# Designing a minibinder against an anti-sigma F factor antagonist

The target is the anti-sigma F factor antagonist from Eubacteriales.

Target sequence: MQLKFNVEDGCLIVEMHGELDHHSAEGVRIKVDNKIEELGVNKLIFDFTGVNFMDSSGIGVIIGRYKKLKDYDGKVAVVNLKPQIKKIFELSGLFKILNEYKTVQEALLSL

Starting binder sequence: MSVEEIRRIIKEKIRSIKGADEDQIDFAEFSVDELNEEQLIKVLKVLEYRDRGKPGFMEDLAKFLLDLLQ

Structure prediction before any mutation:
Amino acid sequence: MQLKFNVEDGCLIVEMHGELDHHSAEGVRIKVDNKIEELGVNKLIFDFTGVNFMDSSGIGVIIGRYKKLKDYDGKVAVVNLKPQIKKIFELSGLFKILNEYKTVQEALLSL
Amino acid sequence: MSVEEIRRIIKEKIRSIKGADEDQIDFAEFSVDELNEEQLIKVLKVLEYRDRGKPGFMEDLAKFLLDLLQ
């Protein structure tokens, strides 16, 4: 799993490439949490452009960041979901706690 | 026993699983909040009657929870 971090309009944008699963989840969690603390942001956009597979550990990473940022009146969005990933979000109920947008720019306008 | 009390008991058992990581627990607890009473009883039986210390138990629980959510 490779991560690229960008900051735009006070949002941390996490571009992900690889599988978001039980092998990569801990590394993603630690790196994202470190960046949140370093930058002092409370808005997070997960960019799934390079993600074709996600398991329950990956779902847990998303939920955990939502819980963390909720304590700071923050928000979490997801963008660029491929159909198979979007189905996982739908079936797991994740869209009850976060919003999907098609692009990073759309998410930035809505957060 | 209320549905909410069943959820609380299940979450306590999940948190006690040796070797469970933070992300696995976060997924499992979120899933438990989405399940109905019939499904929660199935989860409670798995937690009571399976060896929760067995390697791979959390992975098996996660698969079971995903199947219930579908």

All structures and outcomes here are computed predictions, not measurements.

## Aspartate in place of Glu22, glutamine in place of Phe27

In the binder's second helix, Glu22 forms a salt bridge with the target's Arg29, and Phe27 rests against the target's Ser56 and Ile59. What happens to predicted binding when both change?

It likely goes down, so the starting design remains the incumbent, the best so far. Asp22 loses hold of Arg29, while Gln27 lies against the target's Ile59 and Gly60. Either the shorter acid or the missing ring could be responsible.

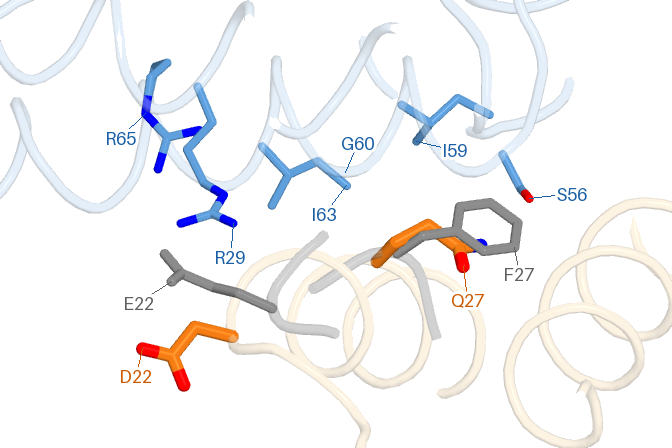
Aspartate at 22 and glutamine at 27 near the target's Arg29, Ser56 and Ile59, with old side chains gray, new ones orange and target residues blue. Dashes in these pictures mark polar contacts in a single prediction; the text follows the consensus of the predictions, so the two can differ.

## Tyrosine in place of Phe27

This change adds a hydroxyl to the ring touching the target's Ser56 and Ile59. Would you expect a stronger or weaker binder?

Weaker, by prediction, and the incumbent stays. Tyr27 keeps both neighbours, but the binder's Asp26 loses touch with the target's Gly60. This spot may suit a wholly nonpolar side chain.

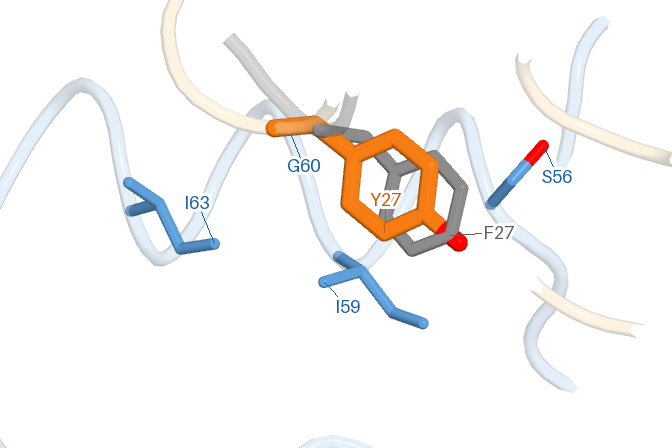
Tyrosine at 27 beside the target's Ser56, Ile59, Gly60 and Ile63.

## Glutamine in place of Glu59

Glu59, in the binder's fourth helix, has no lasting hold on the target. Does removing its charge make a better binder?

No, the prediction is about the same, and the change is dropped. Gln59 finds no partner either.

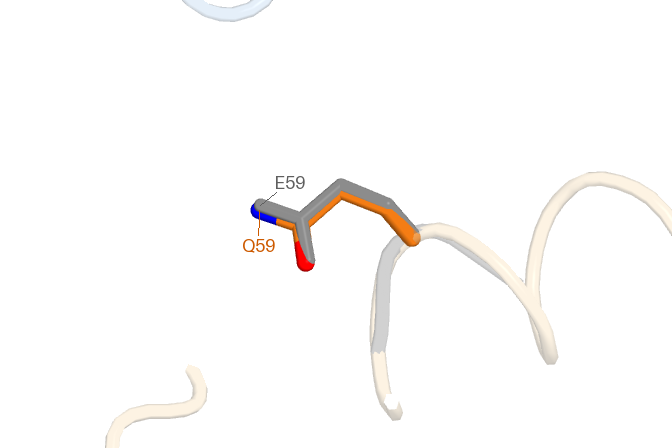
Glutamine at 59, with no target residue close enough to draw.

## Tyrosine in place of Phe30, asparagine in place of Glu34

On the binder's second helix, Phe30 sits against the target's Ile63, Gly93, Leu94 and Ile97, and Glu34 pairs with the target's Lys96. Do these changes weaken binding?

No, predicted binding looks unaffected, and the incumbent stays. Tyr30 hydrogen-bonds to the target's backbone at Ser92, Gly93 and Leu94, while Asn34 only grazes Lys96. The new bonds may offset the lost salt bridge.

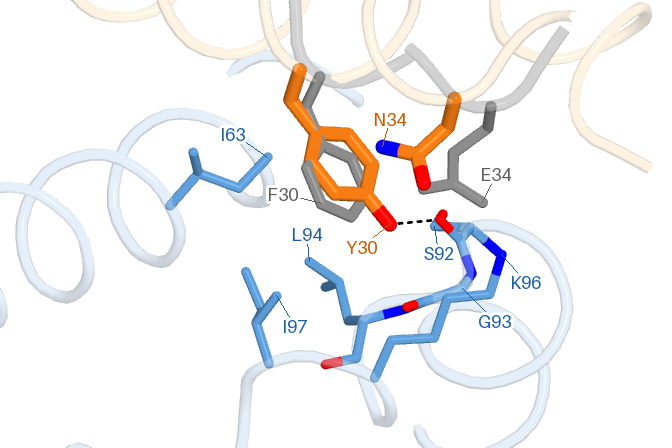
Tyrosine at 30 and asparagine at 34 near the target's Ser92, Gly93, Leu94 and Lys96.

## Serine in place of Phe30, asparagine in place of Gln70

The binder's Phe30 covers the target's hydrophobic patch around Ile63 and Leu94, and its terminal Gln70 touches the target's Leu91. What happens to binding in this mutant?

It is predicted to fall sharply, and the mutant is discarded. No reliable bound arrangement emerges. Losing the large ring is a plausible cause, though Asn70 may contribute.

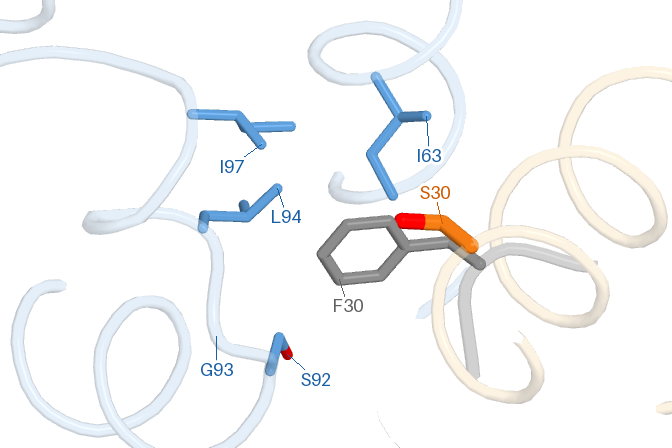
Serine at 30 with the target's Ile63, Leu94 and Ile97.

## Threonine in place of Asp21, tyrosine in place of Phe30

Asp21 lies in a binder loop, free of the target, while Phe30 occupies that same hydrophobic patch. Would you call this mutant stronger or weaker?

Stronger, as modelled, and it becomes the incumbent. Tyr30 keeps a ring against the target's Ile63 and Leu94 and hydrogen-bonds to the backbone of Ser92 and Gly93. Thr21 stays clear. Those bonds are an appealing explanation, but neither change is tested alone.

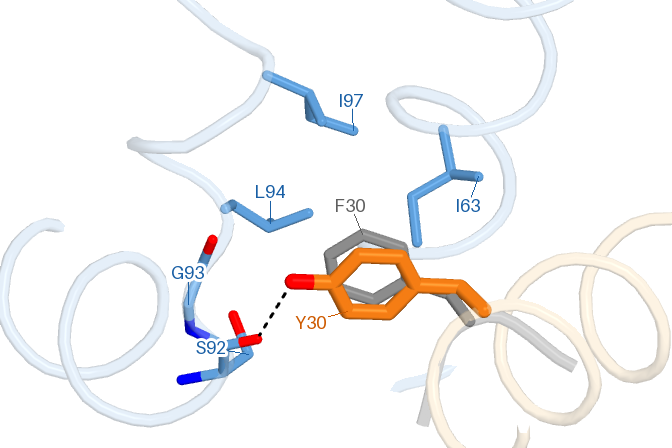
Tyrosine at 30 with the target's Ile63, Ser92, Gly93 and Leu94.

## Glutamate in place of Phe27, tyrosine in place of Glu29, methionine in place of Ala62

The binder's Phe27 leans on the target's Ser56 and Ile59. Its Glu29 and Ala62 just brush the target's Lys67 and Ser56, respectively. Do these changes make a better binder?

No, a far worse one by prediction, so all are dropped. The binder has no dependable placement. A charge against Ile59 is probably costly, consistent with the other polar replacements for Phe27, but the accompanying changes could also matter.

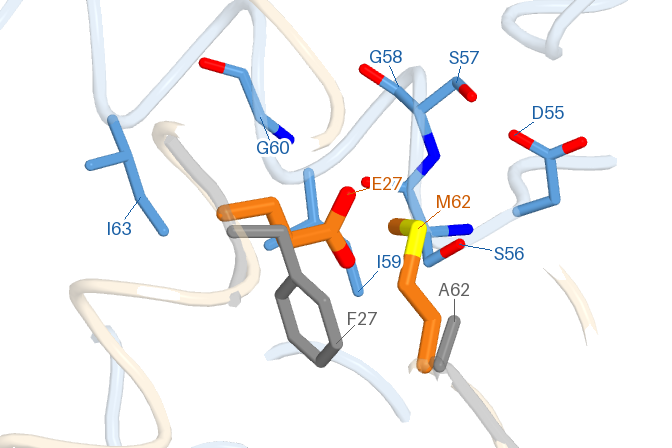
Glutamate at 27 and methionine at 62, laid onto the earlier design's pose near the target's Asp55, Ser56 and Ile59.

## Lysine in place of Glu22, isoleucine in place of Tyr30

The binder's Glu22 pairs with the target's Arg29, and Tyr30 joins hydrophobic contact to backbone hydrogen bonds. Does replacing both weaken binding?

Yes, predicted binding drops steeply, and the incumbent stands. The complex cannot be modelled with confidence. Lysine might repel Arg29, and isoleucine has neither ring nor hydroxyl, so either could be at fault.

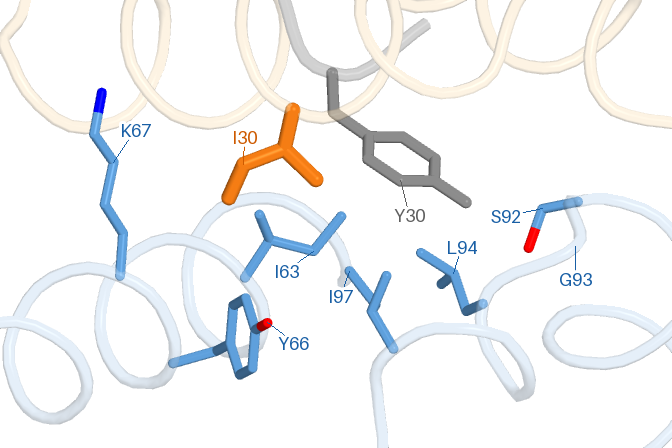
Isoleucine at 30 with the target's Ile63, Ser92, Gly93 and Leu94.

## Tyrosine in place of Glu22, valine in place of Leu66

The binder's Glu22 bridges to the target's Arg29, while Leu66, in the fourth helix, skims the target's Ser92. What happens to predicted binding?

It likely goes down, and neither change is kept. Tyr22 touches Arg29 without pairing charges, and Val66 falls short of the target. Every replacement for Glu22 points toward needing a long acid, though each comes with another change.

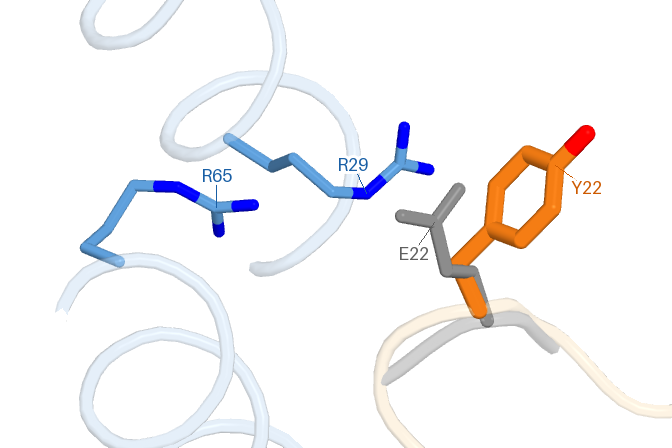
Tyrosine at 22 near the target's Arg29 and Arg65.

## Asparagine in place of Asp26

Asp26, in the binder's second helix, touches the target's Gly60 and forms a salt bridge with its Lys67. Would the neutral amide give a stronger or weaker binder?

Weaker, the prediction says, so Asp26 stays. Asn26 still meets Gly60 but loses the salt bridge. Since the two side chains are similar in shape, charge probably makes the difference.

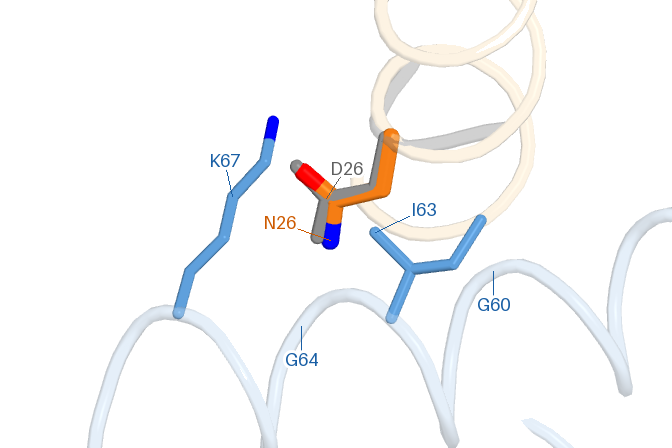
Asparagine at 26 near the target's Gly60 and Lys67.

## Glutamine in place of Glu59, asparagine in place of Ala62

In the binder's fourth helix, Glu59 has no partner and Ala62 grazes the target's Ser56. Does this pair of changes make a better binder?

Yes, it is predicted to, and this mutant is the new incumbent. Gln59 brushes the target's His22 and Asn62 brushes Ser56, contacts too faint to explain the gain. Gln59 alone made no difference earlier, hinting at Asn62 or the combination.

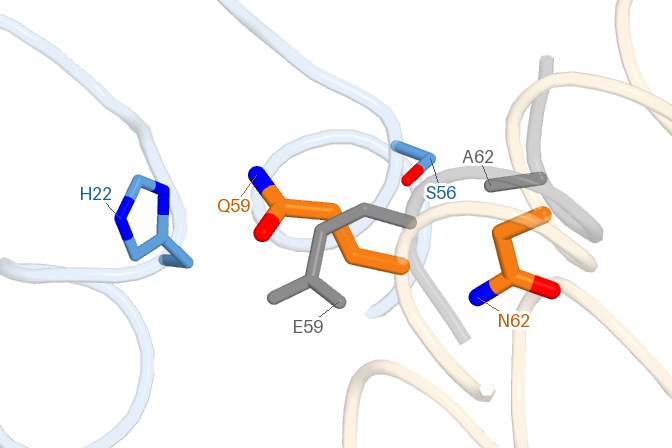
Glutamine at 59 and asparagine at 62 near the target's His22 and Ser56.

## Tyrosine in place of Ile41

Ile41 sits in the binder's third helix, off the interface. Does tyrosine here weaken binding?

No, predicted binding holds level, and the incumbent is retained. Tyr41 does not reach the target, though the binder's Asp26 picks up a contact with the target's Gly64.

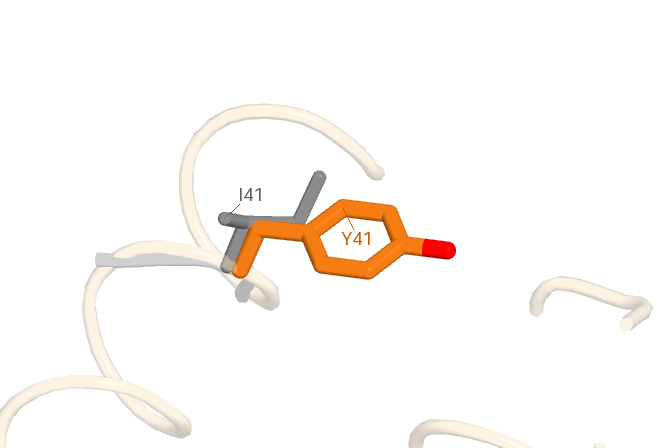
Tyrosine at 41, with no target residue in range.

## Glutamate in place of Asp23, aspartate in place of Glu29, alanine in place of Ser31

All lie in the binder's second helix. Asp23 pairs with the target's Arg29 and touches its Ala25, Gly60 and Val61. The binder's Glu29 grazes the target's Lys67, and Ser31 has no partner. What happens to predicted binding?

It likely goes up, and all are carried forward. Glu23 keeps the salt bridge and trades Gly60 for the target's Glu26, while Asp29 and Ala31 behave like their predecessors. Longer reach at 23 may help, as may alanine's preference for helices, but the effects cannot be separated.

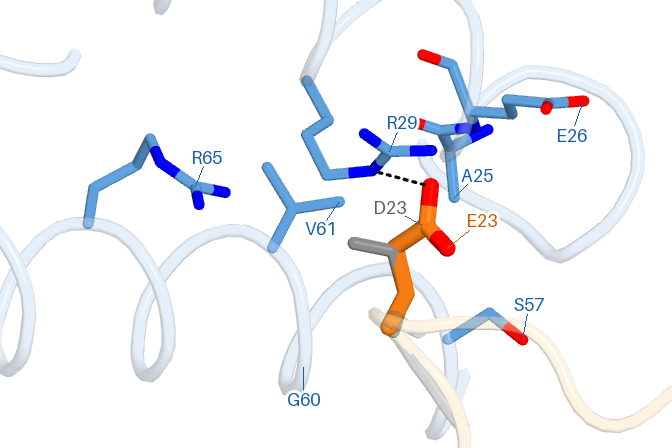
Glutamate at 23 near the target's Ala25, Glu26, Arg29 and Val61.

## Alanine in place of Leu66, valine in place of Leu69

In the binder's fourth helix, Leu66 lightly touches the target's Ile59 and Ser92, and Leu69 rests on Ser92. Would smaller side chains give a stronger or weaker binder?

Weaker, as computed, so both leucines stay. Ala66 loses contact, although Val69 still meets Ser92 and the binder's Gln70 gains a hydrogen bond to it. As with valine at 66, lost hydrophobic bulk may be the cost.

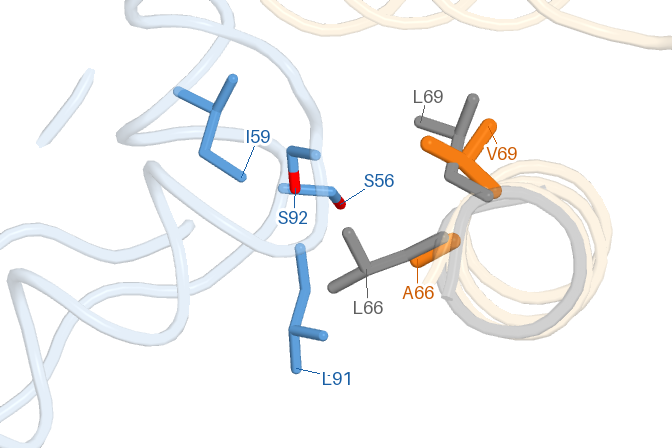
Alanine at 66 and valine at 69 near the target's Ile59, Leu91 and Ser92.

## Glutamate in place of Lys63

Lys63, in the binder's fourth helix, makes no persistent contact with the target. Does reversing its charge make a better binder?

Yes, by prediction, and the mutant becomes the incumbent. Glu63 hydrogen-bonds to the side chain and backbone of the target's Ser56, and the binder's Gln59 now bonds to the target's Asp55 and Ser57. This network apparently outweighs having Glu63 close to the like-charged Asp55.

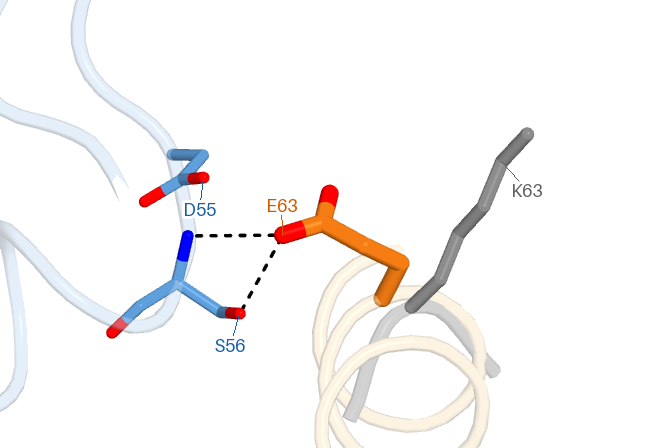
Glutamate at 63 beside the target's Asp55 and Ser56.

## Leucine in place of Ile25, glutamate in place of Arg50

Neither Ile25, in the binder's second helix, nor Arg50, in a loop, engages the target. Does changing them weaken binding?

No, the prediction hardly moves, and neither change is adopted. Both new side chains stay off the interface.

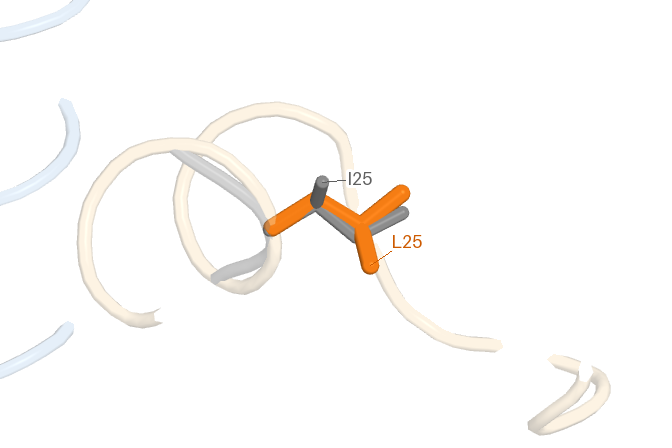
Leucine at 25, with no target residue near enough to show.

## Lysine in place of Glu34, aspartate in place of Glu63

The binder's Glu34 pairs with the target's Lys96, and Glu63 hydrogen-bonds to the target's Ser56. What happens to predicted binding?

It likely goes down, so both glutamates remain. Lys34 puts a positive charge beside Lys96, and the shorter Asp63 only skims Ser56. Repulsion and lost hydrogen bonds could each contribute.

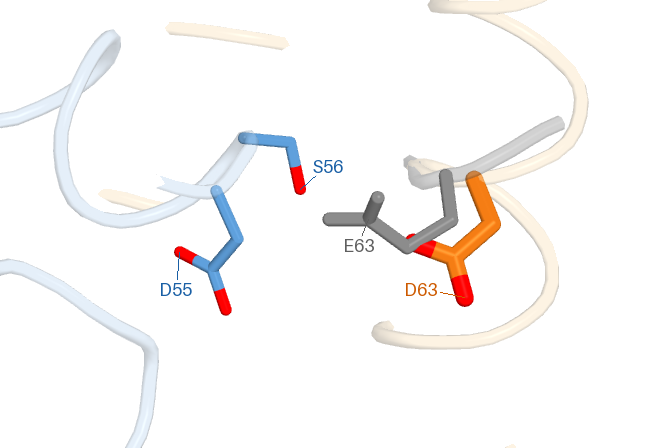
Aspartate at 63 near the target's Asp55 and Ser56.

## Leucine in place of Ile25, alone

The binder's Ile25 has no target partner. Would this change by itself give a stronger or weaker binder?

Neither; predicted binding is comparable, and the incumbent stays. Leu25 likewise makes no contact.

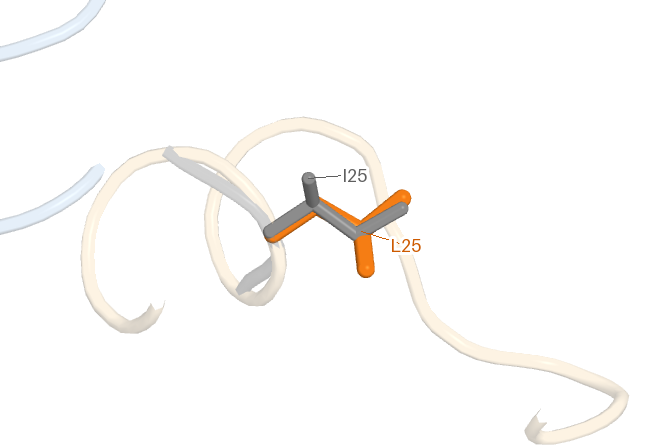
Leucine at 25, with no target residue within drawing distance.

## Leucine in place of Ile6

Ile6 belongs to the binder's first helix, outside the interface. Does leucine make a better binder?

No, the prediction is essentially unchanged, and Ile6 stays. Leu6 is a similar hydrophobe that also leaves the target untouched.

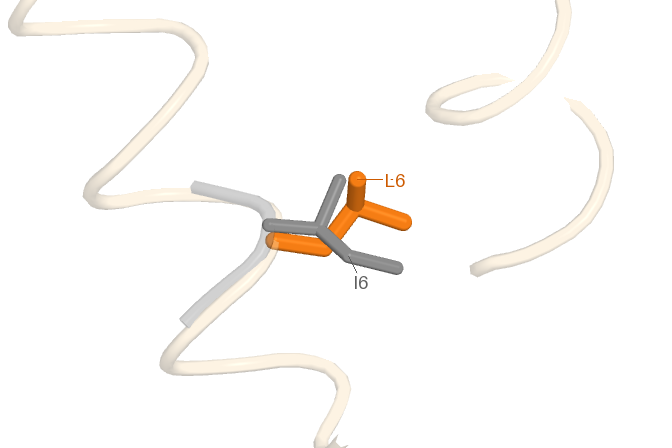
Leucine at 6, with no target residue nearby to draw.

## What the target wants

The best design is the mutant that introduced Glu63. It also carries Thr21, Glu23, Asp29, Tyr30, Ala31, Gln59 and Asn62. Its interface is confidently modelled, and it is predicted to bind far better than the starting design.

Final binder sequence: MSVEEIRRIIKEKIRSIKGATEEQIDFADYAVDELNEEQLIKVLKVLEYRDRGKPGFMQDLNEFLLDLLQ

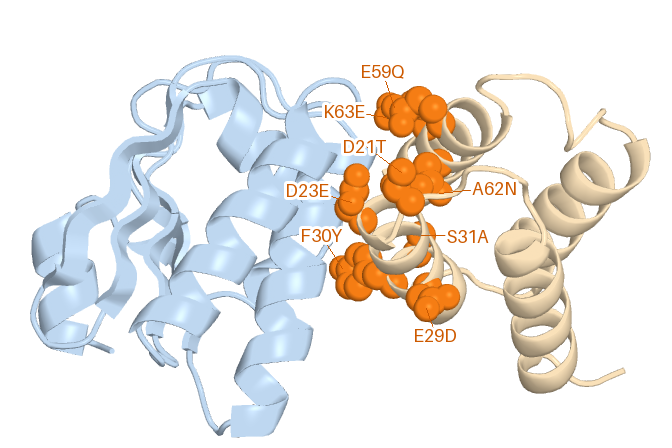
The final complex, with the target pale blue, the binder pale orange and side chains that differ from the start as orange spheres.

The predictions favor a second helix with two aromatic anchors: phenylalanine at 27 against the target's Ser56 and Ile59, and tyrosine at 30 against its Ile63, Leu94 and Ile97, bonding to the backbone of Ser92 and Gly93. Around them, acids meet the target's positive charges: Glu22 and Glu23 with Arg29, Glu22 also with Arg65, Asp26 with Lys67, and Glu34 with Lys96.

On the binder's fourth helix, they favor Gln59 and Glu63 for hydrogen bonds along the target's Asp55 to Ser57, with leucines at 66 and 69 covering its Ile59 and Ser92.

They argue most directly against adding a hydroxyl at binder position 27 or removing the charge at 26. Evidence from combined changes also discourages losing either ring, placing lysine at 22 or 34, and shortening the side chains at 22, 63, 66 or 69.